# Nanobody variants against a GIY-YIG nuclease family protein

The target is a GIY-YIG nuclease family protein from Paenibacillaceae.

Target sequence: MSILRGALQAYAQSFRPMGVYQIRNVKNGKILVLGSMDLTGARNRLSFMQQSNLNSIHELQSDWKIYGGDSFVFEELDLIKPREETMNDSSELNEYQQEVDALLELWIEKLEPFGDKGYNKPKRK

Starting nanobody, numbered sequentially along the chain: DVQLVESGGGLVQPGGSLRLSCAASGFTVSDVYMGWFRQAPGKEREFIGSISRPGAITFYAVSEKGRFTISRDNSKNTLYLQMNSLRPEDTAVYYCAALVSVGGKGYLYWGQGTLVTVSS

All structures and outcomes here are computed predictions, and none has been measured.

## 1. Tyr33Phe and Leu108Asn

When Tyr33Phe and Leu108Asn are introduced into the binder, the predicted complex is far weaker. In the starting nanobody, our first template, Tyr33 in CDR1 rests against target Asn44, Arg45 and Phe48, while Leu108 in CDR3 covers target Phe48, Gln51 and Ser52. The variant cannot be placed reliably. A polar asparagine probably suits the Phe48 ring poorly, though the lost tyrosine hydroxyl may also matter.

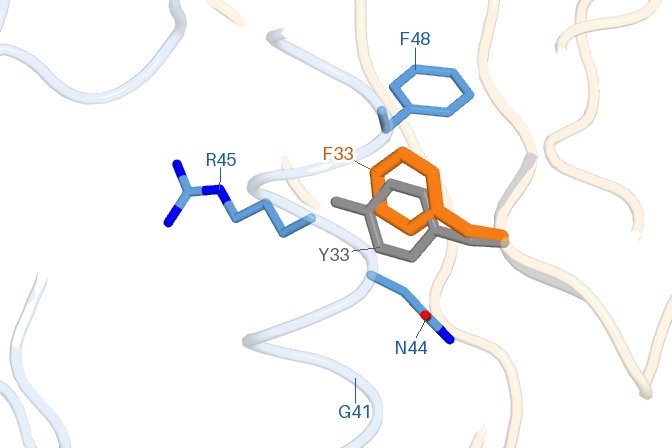
Tyr33Phe overlaid on the template's pose, with the old side chain gray, the new one orange, and target Asn44, Arg45 and Phe48 blue. Here and below, any dashes link polar atoms that lie close in one sampled model; the discussion ignores those that don't recur across predictions.

## 2. Gly35Val and Arg53Gly

The Gly35Val, Arg53Gly variant is predicted to bind more weakly than the template. Binder Gly35 in CDR1 grazes target Phe48, whereas Arg53 in CDR2 has no consistent partner. The variant's position is uncertain, but a branched valine may crowd the ring where glycine leaves room.

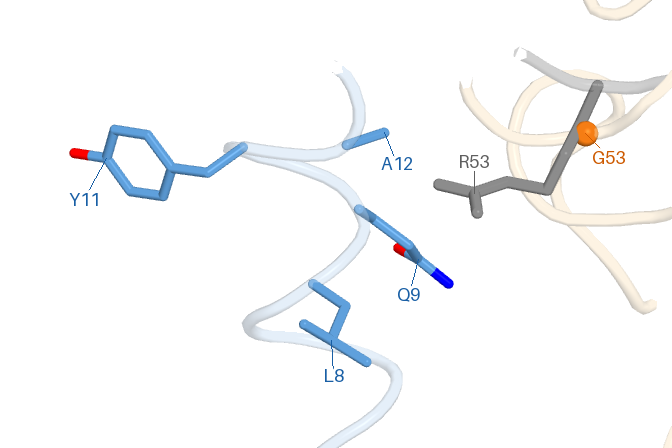
Arg53Gly, shown with target Leu8, Gln9, Tyr11 and Ala12.

## 3. Tyr33Thr and Leu108Phe

In the Tyr33Thr, Leu108Phe variant, modelled binding is much weaker than in the template. Both original side chains lie against target Phe48, and no dependable binding mode survives their replacement. Threonine may be too short, phenylalanine too bulky, or both.

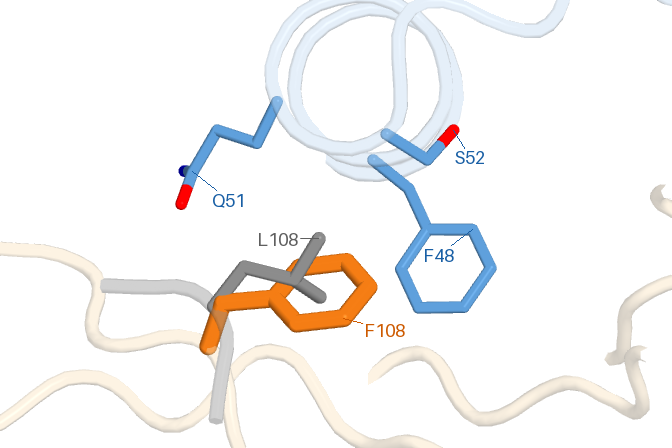
Leu108Phe, shown with target Phe48, Gln51 and Ser52.

## 4. Arg53Met and Gly106Met

With Arg53Met and Gly106Met, the computed complex seems about as tightly bound as the template. Met53 brushes target Arg16, Asp38, Thr40 and Asn44. Nearby, binder Ser52 gains a hydrogen bond to target Asp38, and binder Ile57 settles against target Met37 and Asp38. Position 106 in CDR3 keeps its hydrogen bond to target Gln51, which uses the backbone. The added contacts bring no clear benefit, so the template stays.

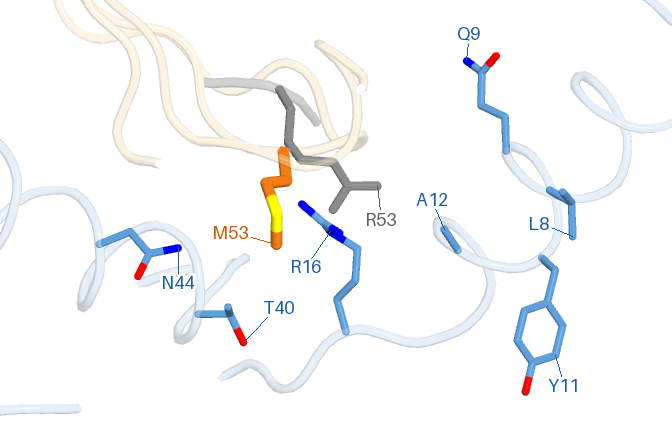
Arg53Met, with target residues including Arg16, Thr40 and Asn44.

## 5. Thr28Ser and Ser50Gly

The Thr28Ser, Ser50Gly variant's predicted affinity is far lower than the template's. Thr28 in CDR1 makes no lasting contact, and Ser50 in CDR2 only skims target Phe48, yet the variant finds no convincing placement. These contacts do not explain so large a loss, although glycine might loosen the start of CDR2.

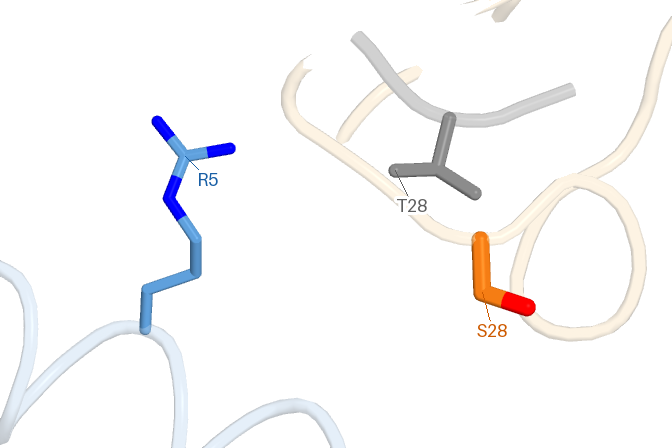
Thr28Ser, shown with target Arg5.

## 6. Thr28Trp and Val100Leu

When Thr28Trp and Val100Leu go in, the modelled complex is much weaker than the template's. Neither binder Thr28 nor Val100 in CDR3 touches the target consistently, and the variant has no well-defined bound position. An indirect effect on loop shape is possible, but the contacts offer no explanation.

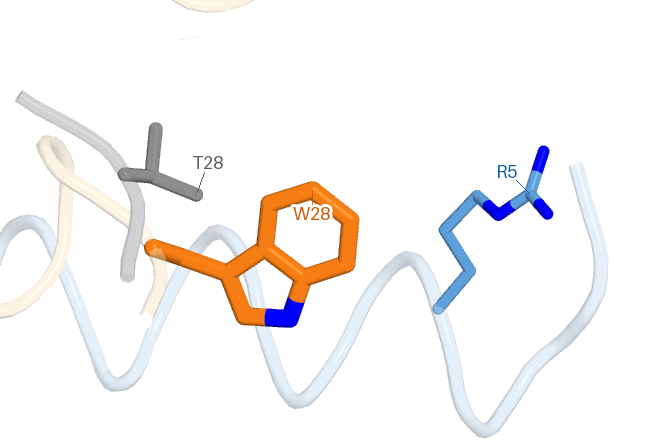
Thr28Trp, shown with target Arg5.

## 7. Phe59Trp and Gly106Gln

Set against the template, the Phe59Trp, Gly106Gln variant is predicted to bind more tightly. Trp59 in CDR2 lies on target Arg45 as phenylalanine did, and Gln106 retains the backbone hydrogen bond to target Gln51. The larger, electron-rich indole plausibly makes a better surface for arginine, though glutamine may contribute too. This design becomes the template.

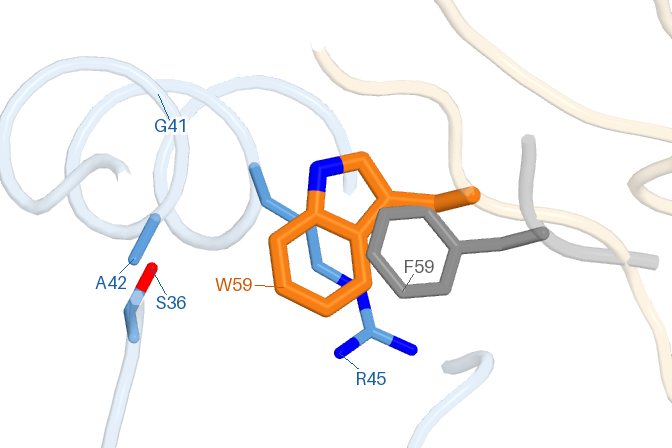
Phe59Trp, shown with target Gly41, Ala42 and Arg45.

## 8. Ser52Leu and Leu108Ile

In the Ser52Leu, Leu108Ile variant, computed binding is far weaker than in the template. Binder Ser52 in CDR2 hydrogen-bonds to target Asp38, which a leucine side chain cannot do. Isoleucine branches closer to the backbone than Leu108 and may disturb its fit over target Phe48, Gln51 and Ser52. With no trustworthy model of this complex, either edit could be responsible.

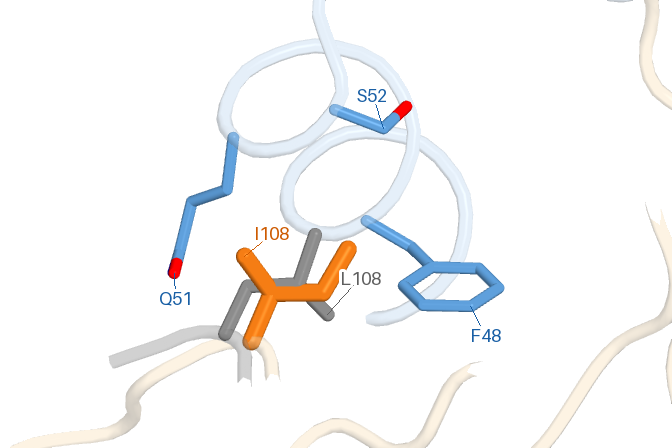
Leu108Ile, shown with target Phe48, Gln51 and Ser52.

## 9. Ile57Thr and Tyr107Thr

With Ile57Thr and Tyr107Thr, the predicted complex seems more tightly bound than the template. Ile57 in CDR2 merely leans on target Asp38, whereas Thr57 hydrogen-bonds to it. Position 107 in CDR3 touches target Gln51 lightly before and after. Offering a carboxylate a hydroxyl in place of hydrocarbon is a reasonable explanation, though the edits are not tested separately. Both join the template.

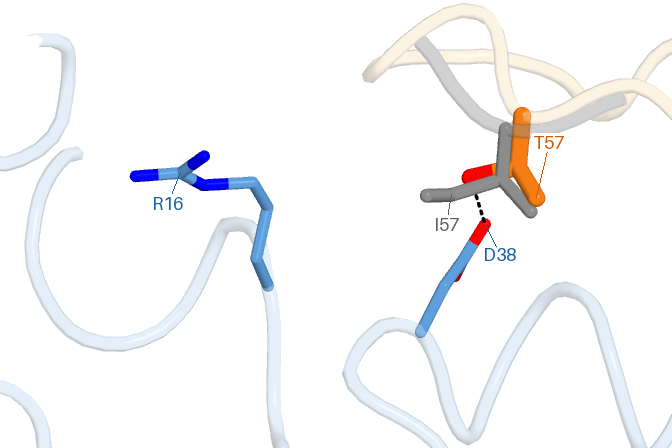
Ile57Thr, shown with target Arg16 and Asp38.

## 10. Arg53Gly and Pro54Phe

The Arg53Gly, Pro54Phe variant's expected affinity is higher than the template's. Binder position 53 still lacks a regular partner, and position 54 trades a glancing contact with target Asp38 for one with target Arg16. That hardly explains the gain; perhaps adding glycine and removing proline lets CDR2 settle more comfortably. Both edits carry forward. Arg53Gly is tolerated here, which casts suspicion on Gly35Val in design 2.

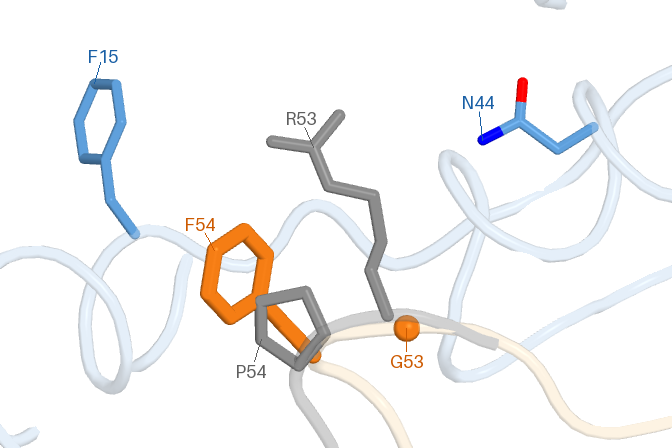
Pro54Phe and Arg53Gly, shown with target Phe15 and Asn44.

## 11. Tyr33Phe and Trp59Phe

When Tyr33Phe and Trp59Phe are introduced, the computed complex is weaker than the template's. Phe33 still meets target Asn44, Arg45 and Phe48. Phe59 keeps target Arg45 but loses the tryptophan's contact with target Gly41. Together with design 7, this suggests that the larger ring is useful, without ruling out a role for the Tyr33 hydroxyl.

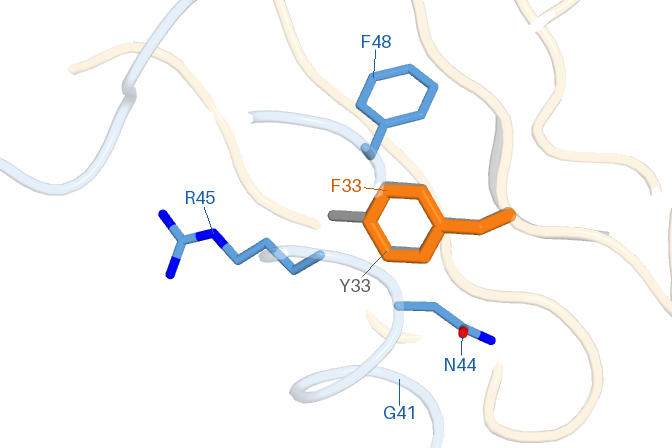
Tyr33Phe, shown with target Gly41, Asn44, Arg45 and Phe48.

## 12. Gly55Thr and Leu108Tyr

Compared with the template, the Gly55Thr, Leu108Tyr variant is predicted to bind far more weakly. Gly55 in CDR2 makes a backbone hydrogen bond to target Arg16, and threonine may resist the required loop geometry. Tyrosine may also be too large for leucine's place beside target Phe48. Both ideas are tentative, since the variant docks in no clear way.

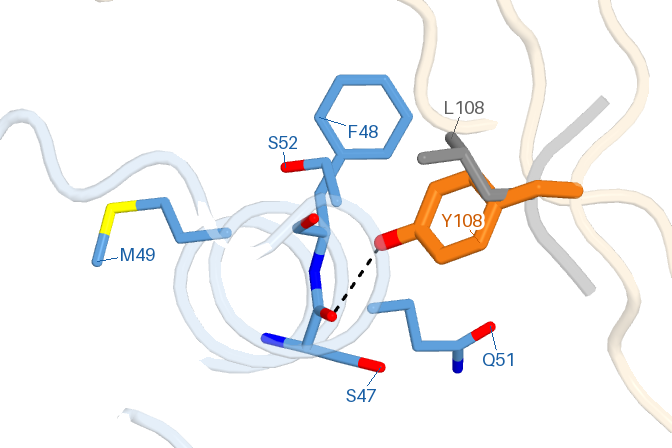
Leu108Tyr, with target residues including Phe48, Gln51 and Ser52.

## 13. Ser50Phe and Leu108Tyr

In the Ser50Phe, Leu108Tyr variant, modelled binding is much weaker than in the template. Binder Ser50 and Leu108 both border target Phe48, so two new rings could overfill that space. No reliable bound arrangement emerges to confirm this.

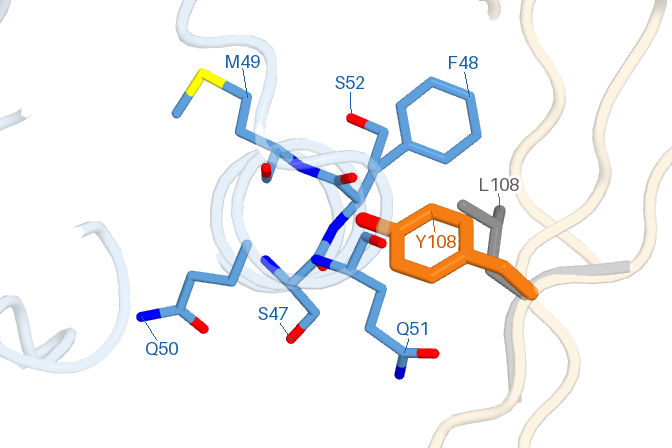
Leu108Tyr overlaid on the template's pose, with target residues including Phe48, Gln51 and Ser52.

## 14. Gly35Ser and Thr107Val

With Gly35Ser and Thr107Val, the predicted complex seems more loosely bound than the template. Ser35 presses on target Phe48 more than glycine does, while Val107, like threonine, just grazes target Gln51. Binder Trp59 and Trp110 gain contacts, but Phe37 loses target Ser52, Leu99 loses target Asn44, and Leu108 loses its backbone hydrogen bond to target Gln51. Even a small side chain at 35 may shift the interface.

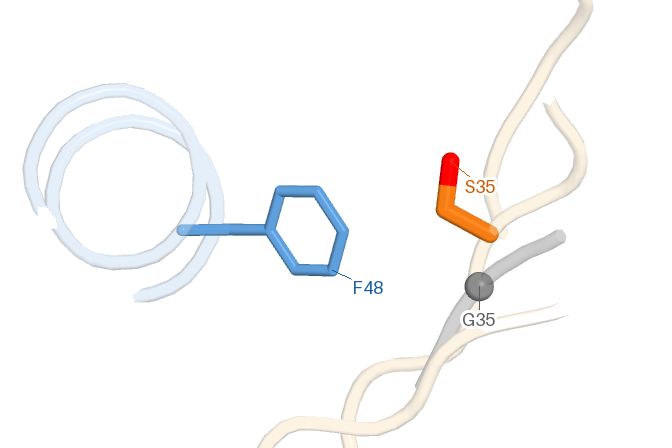
Gly35Ser, shown with target Phe48.

## 15. Gly35Asp and Phe54Tyr

The Gly35Asp, Phe54Tyr variant's computed affinity is far lower than the template's. Light contacts become fuller ones, with Asp35 against target Phe48 and Tyr54 against target Arg16. Binder Trp59, Trp110 and Phe37 change contacts as in design 14, and the hydrogen bonds from Thr57 to target Asp38 and from the Gln106 backbone to target Gln51 disappear. Burying a charge beside Phe48 probably adds to the cost of crowding. Neither edit is kept.

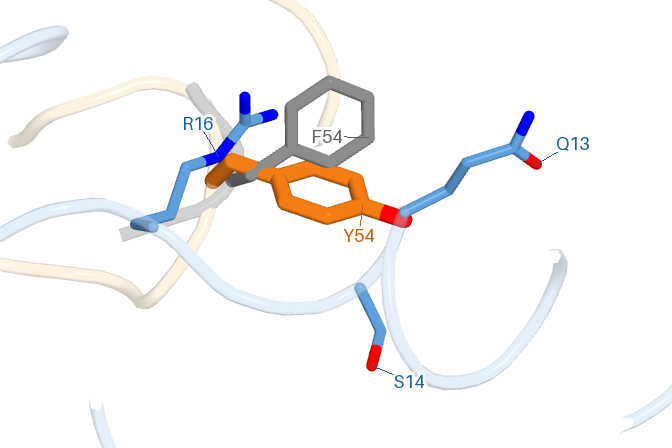
Phe54Tyr, shown with target Gln13, Ser14 and Arg16.

## What this target wants from a binder

Design 10 is the best overall, with a confidently modelled interface and far better predicted binding than the start. It carries Arg53Gly, Pro54Phe, Ile57Thr, Phe59Trp, Gly106Gln and Tyr107Thr.

Final sequence: DVQLVESGGGLVQPGGSLRLSCAASGFTVSDVYMGWFRQAPGKEREFIGSISGFGATTWYAVSEKGRFTISRDNSKNTLYLQMNSLRPEDTAVYYCAALVSVGGKQTLYWGQGTLVTVSS

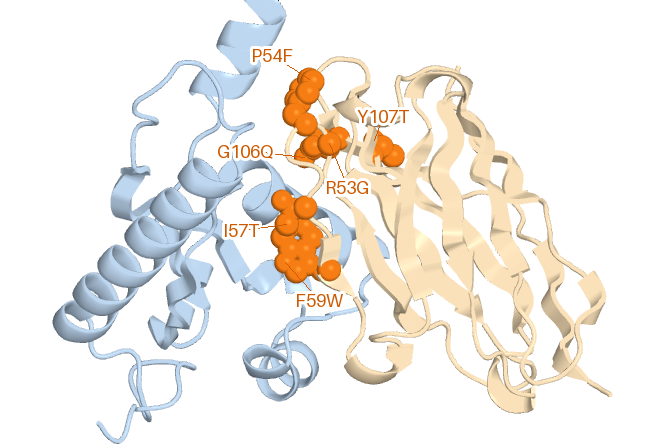
The final complex, with the target pale blue, the binder pale orange and the changed side chains as orange spheres.

The predictions favor a close hydrophobic fit around the target's helical Phe48, built from binder Tyr33, Phe37, Ala97, Leu99 and Leu108. Framework Arg45, Phe47 and Trp110 extend the interface to target Leu54, Ser56 and Ser52, respectively. A broad aromatic at binder 59 suits target Gly41 and Arg45.

Around this patch, they favor hydrogen bonds: small hydroxyl side chains at binder 52 and 57 for target Asp38, the Gly55 backbone for target Arg16, Gln106 for target Asn44, and the backbone at 106 and 108 for target Gln51.

Because the edits come in pairs, preferences at single positions remain inferences. Still, every design that replaces binder Leu108, Gly35, Ser50 or Tyr33 fares worse, as do both that replace Thr28, for unclear reasons. The predictions favor keeping those residues and avoiding extra bulk or charge beside target Phe48.